Designing a minibinder for a Rotaria NAD(P)-binding domain

The binder covers a stretch of β-sheet, a neighboring helix and nearby loops on its target, an NAD(P)-binding domain-containing protein from unclassified Rotaria. It meets this surface mainly through its first strand and second helix.

Target sequence, possibly one domain of the protein: MATATENIQGNIVILGATGATGLQLVEQALARGYRVTAPVRNLKKLKHIENKNLEVVQCDLMNPIDLAKHMKGRTAVLSALGYPGYTIWPITFYEDSIRSIVTAMRQANIKRFIGITSK

Starting 88-residue binder: DDLYTDSYVFDIFFSDNGVLIGYEISKDEDGERSYALYYYSDDDYEEYDGDEEELKKLAYKILSENFPEEEAELIFELFEIFLRAFSQ

A model of the two together, with the target as the first chain:
Amino acid sequence: MATATENIQGNIVILGATGATGLQLVEQALARGYRVTAPVRNLKKLKHIENKNLEVVQCDLMNPIDLAKHMKGRTAVLSALGYPGYTIWPITFYEDSIRSIVTAMRQANIKRFIGITSK
Amino acid sequence: DDLYTDSYVFDIFFSDNGVLIGYEISKDEDGERSYALYYYSDDDYEEYDGDEEELKKLAYKILSENFPEEEAELIFELFEIFLRAFSQ
């Protein structure tokens, strides 16, 4: 009988976790057994989610050094932060926040990214 | 903001190690949905239209061609979680 154990391949970072899409992303990832790190500016917005696999950390996304600290050892970064479609395809990093995220990912040696754009 | 329509166009995209896959969902003013898949690798760019299940199968096939099976399964599951989160 297999026990529920930590899935190292499913230890992910979710950005934009306080938005509508981001909150759903957190909840659905947790329901599937993933461990989730959610860097947010305001911890209070997620305090009522009680799950031992969720770590909510206070972080300024414009500080790539601090952001990278929370990405180390993770397998993917999922971003529910809205980017204009014309800036993502093919991926170009000219927005300051996108630049910070890419810098943090490079520092943490994380290459796997899933994001969303809208028009 | 247009209160007469519920239309949108968005892409959920995956990027890793030179592989870029975009899954586009559109909804027009009549509520009709359509789907597209975009695939970039090295010198190639491919674009596909189809129904949701066809394009999901194609996305998985592309992932399986670019990553070991264990990783492809994980990436695809994360992609589906993202799709479900948007639909809520």

All structures and binding effects here are model predictions, and experiments might show something different. Each mutant is compared with its parent, the best design so far. Mutations are always in the binder, and target residues are marked as such.

Q: In strand 2, I21 has no steady target contact, while E24 forms a salt bridge with target K119. How does I21S+E24A change predicted affinity?

A: Predicted affinity falls sharply. Neither new residue holds a contact, and the binder shifts. Serine may weaken the binder's own packing, but its effect cannot be separated from alanine's.

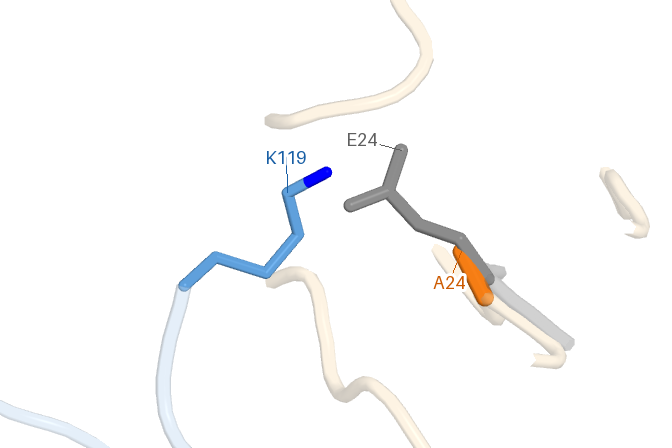
E24A beside target K119, with the old side chain gray, the new one orange and the target blue. Each close-up shows one of several predicted models, with close polar atoms joined by dashes; the discussion ignores those that don't recur across predictions.

Q: E24 pairs with target K119, and E77 in helix 2 pairs with target R32 and hydrogen-bonds to target Y34. Is E24K+E77I a predicted gain in affinity?

A: No, it greatly reduces predicted affinity. The model cannot place the binder reliably, so new contacts are unknown. Removing two acids that face basic residues, while adding a positive charge, plausibly spoils the electrostatic match.

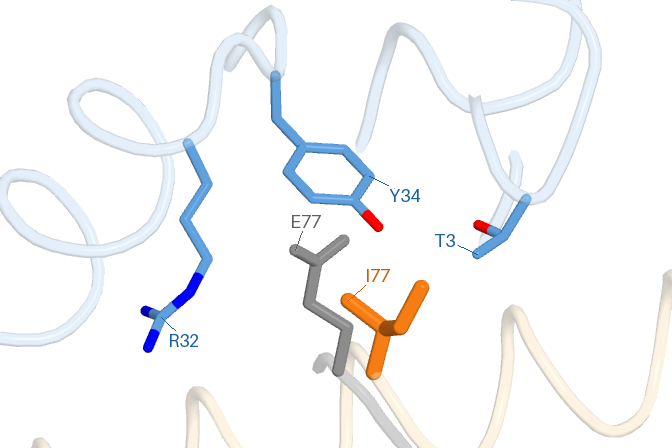
E77I with target T3, R32 and Y34.

Q: F82 in helix 2 nestles among target L25, L78, S79 and I114 to I116. Does F82A retain less predicted affinity than the parent?

A: Yes, it is predicted to retain less. Alanine reaches only target I116, probably leaving a hydrophobic pocket unfilled.

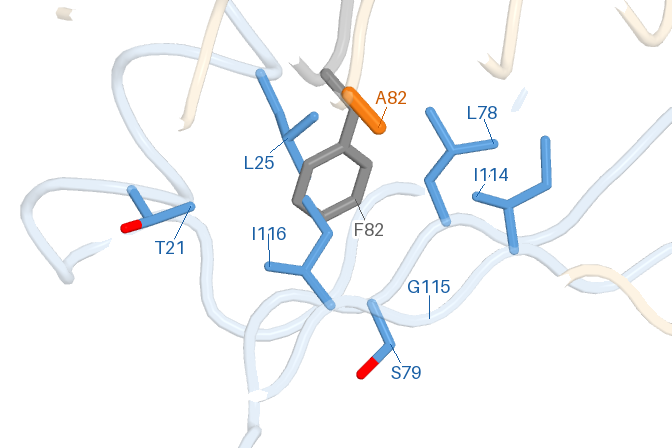
F82A among target residues including L25, L78, I114 and I116.

Q: In strand 1, F10 touches target I116 and S118, while F13 lies against target I88, W89, I91, F113 and G115 to T117. What happens to predicted affinity with F10Y+F13L?

A: It drops steeply. The binder moves, putting Y10 against target I88 and T117, and L13 against only target R112. Either mutation could be unsettling the strand's alignment.

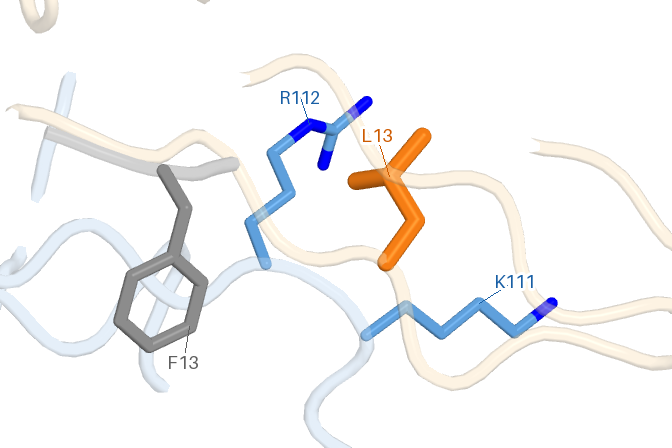
F13L near target K111 and R112, with the old binder laid onto the new pose.

Q: F79 in helix 2 only grazes target I114. Is F79W expected to improve affinity?

A: No, predicted affinity is about the same. Backbone pairing rearranges along strand 1, but tryptophan still just brushes target I114, so its larger ring seems to add little.

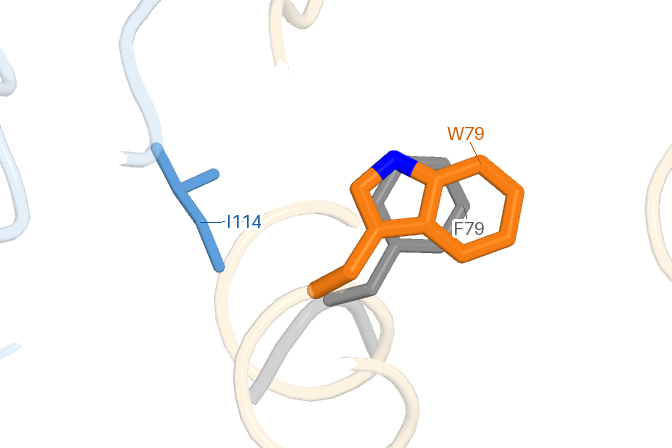
F79W beside target I114.

Q: E71 in helix 2 forms a salt bridge with target R112. Is E71K predicted to bind less tightly than the parent?

A: Yes, much less tightly in the model. Lysine puts a positive charge near target R112, likely turning attraction into repulsion.

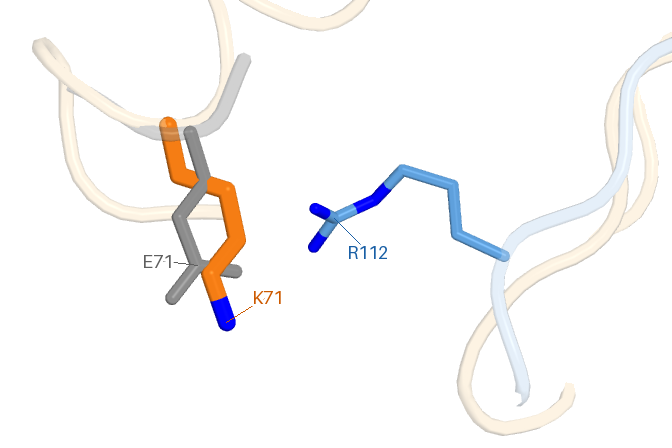
E71K beside target R112.

Q: The binder's I12, in strand 1, rests on target I116. How does predicted affinity respond to I12V?

A: It falls. Valine, one carbon smaller, merely skims target I114 and G115, suggesting that this position needs isoleucine's reach.

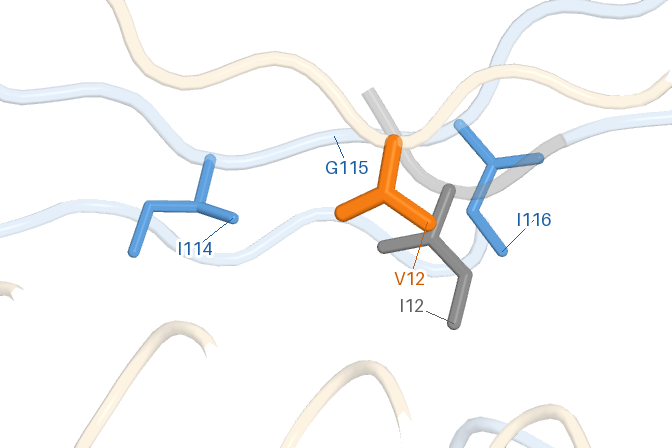
I12V with target I114, G115 and I116.

Q: E24 in strand 2 offers its negative charge to target K119. Is E24Q a predicted gain-of-affinity mutation?

A: No, predicted affinity is essentially unchanged. Glutamine makes no lasting contact, so the salt bridge appears dispensable, and its loss alone is unlikely to explain the earlier double mutants.

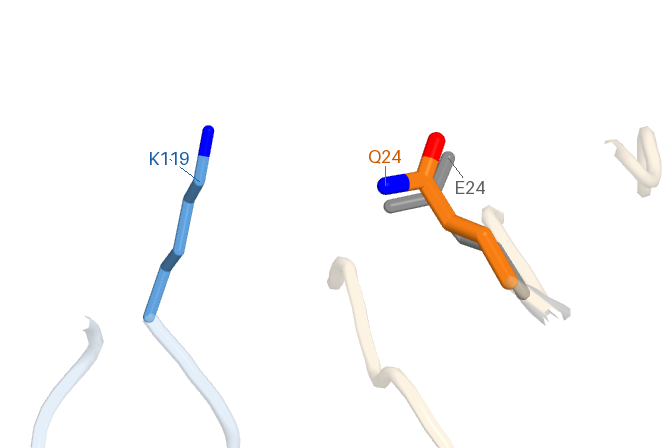
E24Q beside target K119.

Q: F86 in helix 2 leans on target I116. Does F86Y retain less computed affinity than the parent?

A: No, computed affinity is about the same. Although the binder shifts, tyrosine still meets target I116. Either aromatic ring apparently serves.

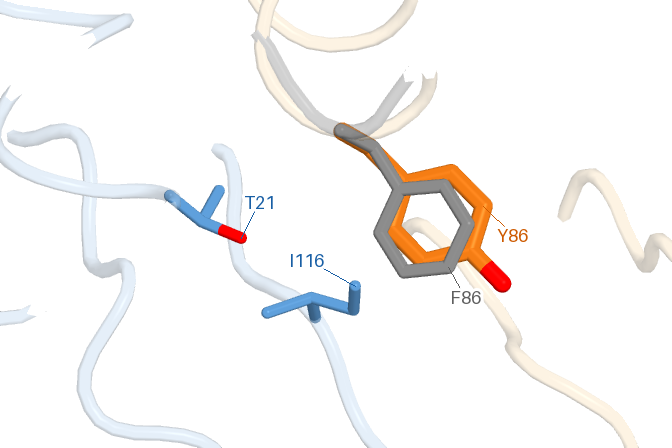
F86Y with target T21 and I116.

Q: V9 in strand 1 touches target K119 and bonds to its backbone. R84 in helix 2 hydrogen-bonds to target Q28, close to the positive target R32. What does V9N+R84N do to predicted affinity?

A: Predicted affinity rises, and this mutant becomes the parent. The strand pairing slides, joining the backbones of binder S7, N9 and D11 to target K119, T117 and G115, respectively. N84 still touches target Q28, without a charge to repel target R32. The new pairing, the relieved repulsion or both may be responsible.

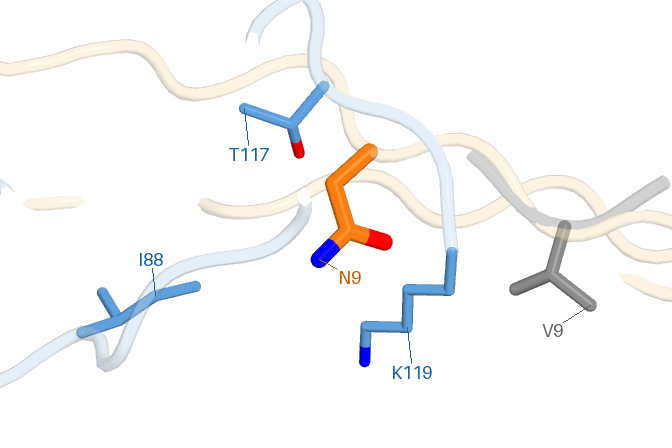
V9N with target I88, T117 and K119, the old binder overlaid on the new pose.

Q: In this parent, F82 touches target T21 and A80 as well as its earlier partners. Is F82A a predicted gain here?

A: No, it again lowers predicted affinity. Alanine keeps only target I116, so the pocket seems to need a large side chain with either parent.

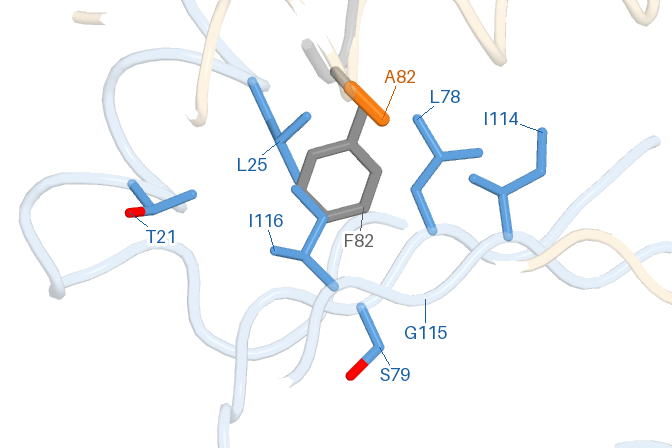
F82A among target residues including T21, L25, L78, A80 and I116.

Q: L74 in helix 2 sits against target Y34 and T75. Is L74Y expected to hold the target less tightly than the parent does?

A: Yes, modelled binding weakens. Tyrosine touches target Q9 and Y34 and hydrogen-bonds to target T75, but strand 1 slips toward its earlier pairing. That slip may outweigh the added bond.

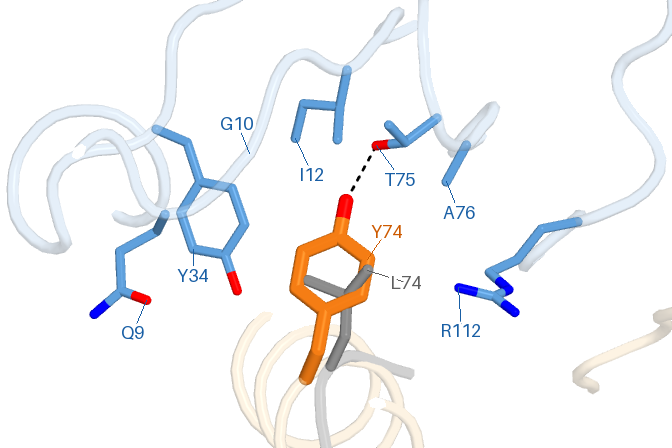
L74Y with nearby target residues including Q9, Y34 and T75.

Q: E24 pairs with target K119, and E77 bonds to target R32 and Y34. How does E24D+E77F change predicted affinity?

A: It falls a long way. The shorter D24 loses steady contact, while F77 lies against target R32 and Y34 without a salt bridge or hydrogen bond. Since E24Q is tolerated, suspicion leans toward E77F, though it is not tested alone.

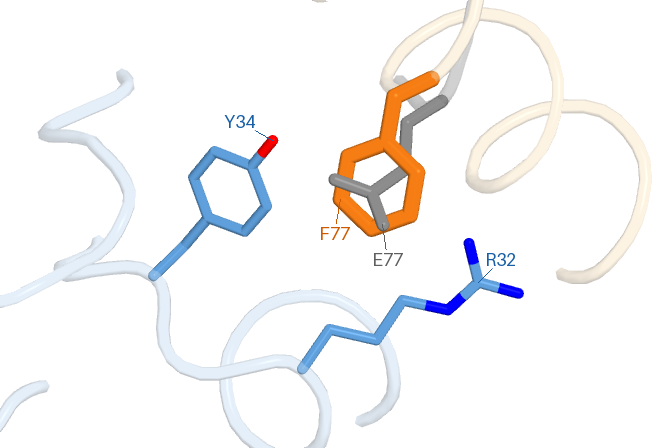
E77F with target R32 and Y34.

Q: The binder's L78, in helix 2, contacts target I12, Y34 and L78, and its terminal Q88 touches target Q24. Does L78F+Q88N improve predicted affinity?

A: No, predicted affinity is far lower. F78 adds target I114, N88 hardly reaches target Q24, and the binder shifts. The ring may be too bulky, though the shorter amide could also contribute.

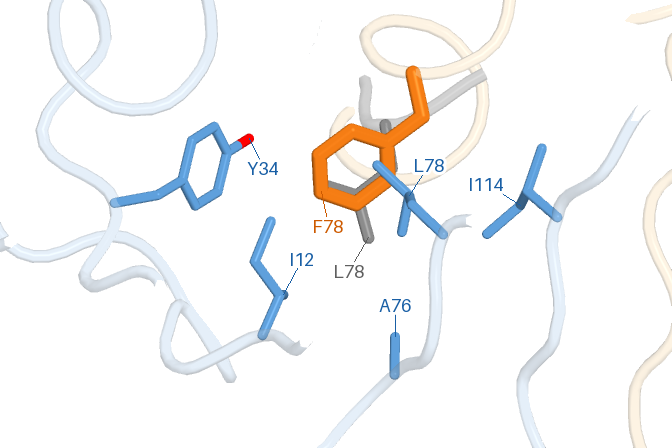
Binder L78F among target I12, Y34, A76, L78 and I114.

Q: S7 in strand 1 bonds to the backbone of target K119, and F79 brushes target I114. Does S7D+F79V retain less predicted affinity than the parent?

A: Yes, it is predicted to retain far less. D7 loses that bond and only grazes target T117, while V79 stays in faint contact with target I114. Aspartate generally suits strands poorly, and valine might loosen the binder's core, so either could be at fault.

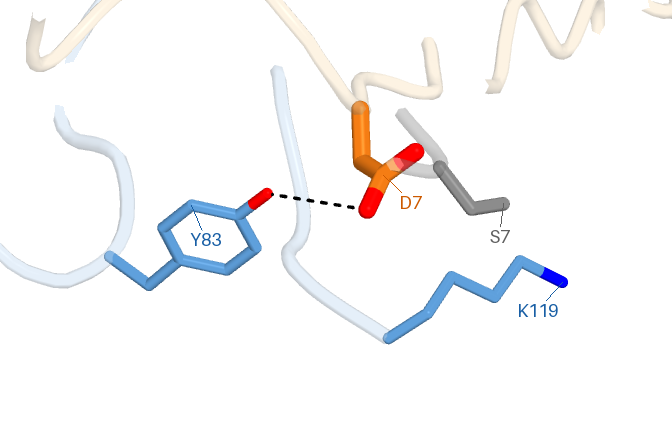
S7D with target Y83 and K119.

Q: F10 rests on target I116, while E77 engages target R32 and Y34. What change in predicted affinity follows F10Y+E77Y?

A: It drops sharply. In a shifted pose, Y10 touches target P84 and S118 and bonds to the backbone of target G85. Y77 bonds to target Q28 and lies against target R32. These contacts apparently fail to replace the salt bridge and the parent's strand pairing.

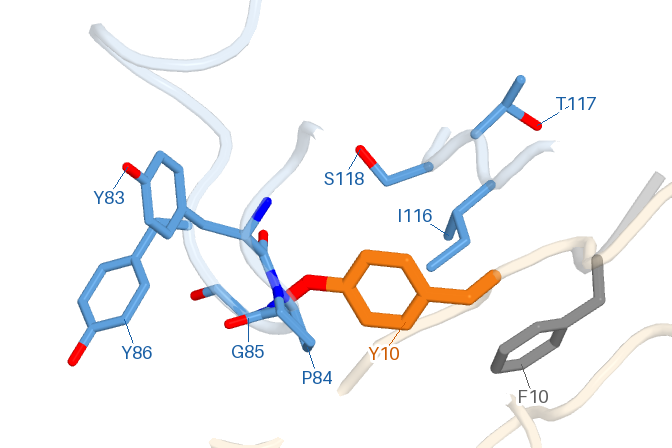
F10Y near target P84, G85, I116 and S118, with the old binder superimposed on the new pose.

Q: E71 lies against target R112 and pairs with its charge. Is E71I a predicted gain-of-affinity mutation?

A: No, it reduces predicted affinity. Isoleucine scarcely meets target R112. Together with E71K, this suggests that the negative charge matters here.

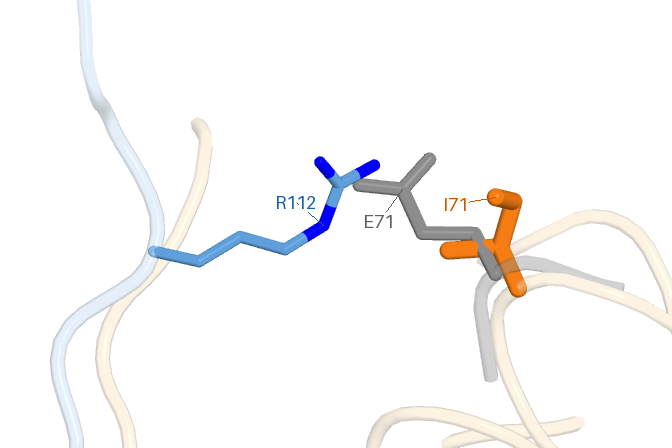
E71I beside target R112.

Q: I75 in helix 2 also presses against target R112. Does I75V retain less predicted affinity than the parent?

A: No, it is predicted to hold more, and it becomes the parent. Valine only lightly touches target R112 and I114, while binder F13 gains packing against target F113. A smaller side chain may let the strand settle, but the contacts do not clearly explain the gain.

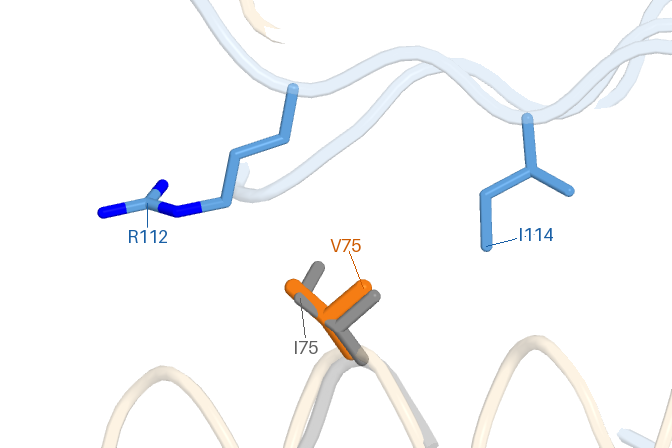
I75V with target R112 and I114.

Q: Binder F13 now touches target F113 and bonds to its backbone, and Y40 in strand 3 meets target W89. How does F13L+Y40F affect predicted affinity?

A: Predicted affinity falls. L13 keeps both interactions, whereas F40 loses steady contact. The missing hydroxyl may matter, although a cost from the smaller leucine cannot be excluded.

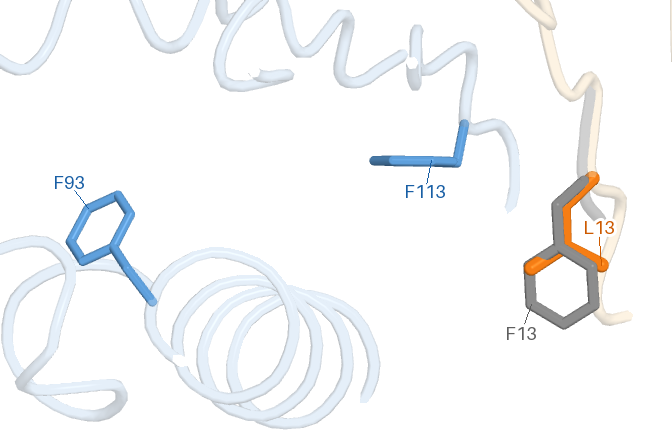
F13L with target F93 and F113.

The best design carries V9N+I75V+R84N, and its predicted binding is far better than that of the starting design, with a confidently modelled interface.

Final sequence: DDLYTDSYNFDIFFSDNGVLIGYEISKDEDGERSYALYYYSDDDYEEYDGDEEELKKLAYKILSENFPEEEAELVFELFEIFLNAFSQ

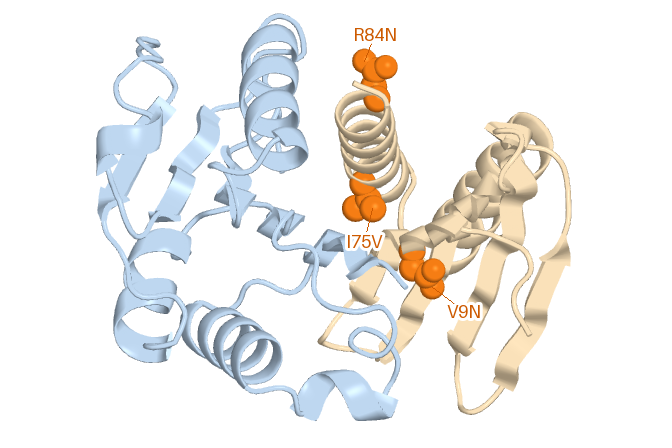
The whole final complex, with the target pale blue, the binder pale orange and side chains that differ from the start as orange spheres.

The predictions favor a binder that extends the target's sheet, with the backbones of S7, N9, D11, F13 and S15 pairing along target K119 to K111. Hydrophobic F10 and I12 on the binder cover target I116 and I114. In helix 2, the model favors a large ring at 82 for the pocket around target L25, L78 and I116, with leucines retained at 74 and 78, the smaller valine at 75, and phenylalanine or tyrosine at 86.

Around this core, the predictions favor glutamate at 71 facing target R112. They probably also favor glutamate at 77 and a neutral residue at 84, both near target R32, though these positions change only in double mutants. The charge at 24 appears optional. Changes to avoid are a positive charge at 71, smaller side chains at 12 or 82, and aromatic bulk at 74 or possibly 78, where new local contacts come with disturbed strand pairing.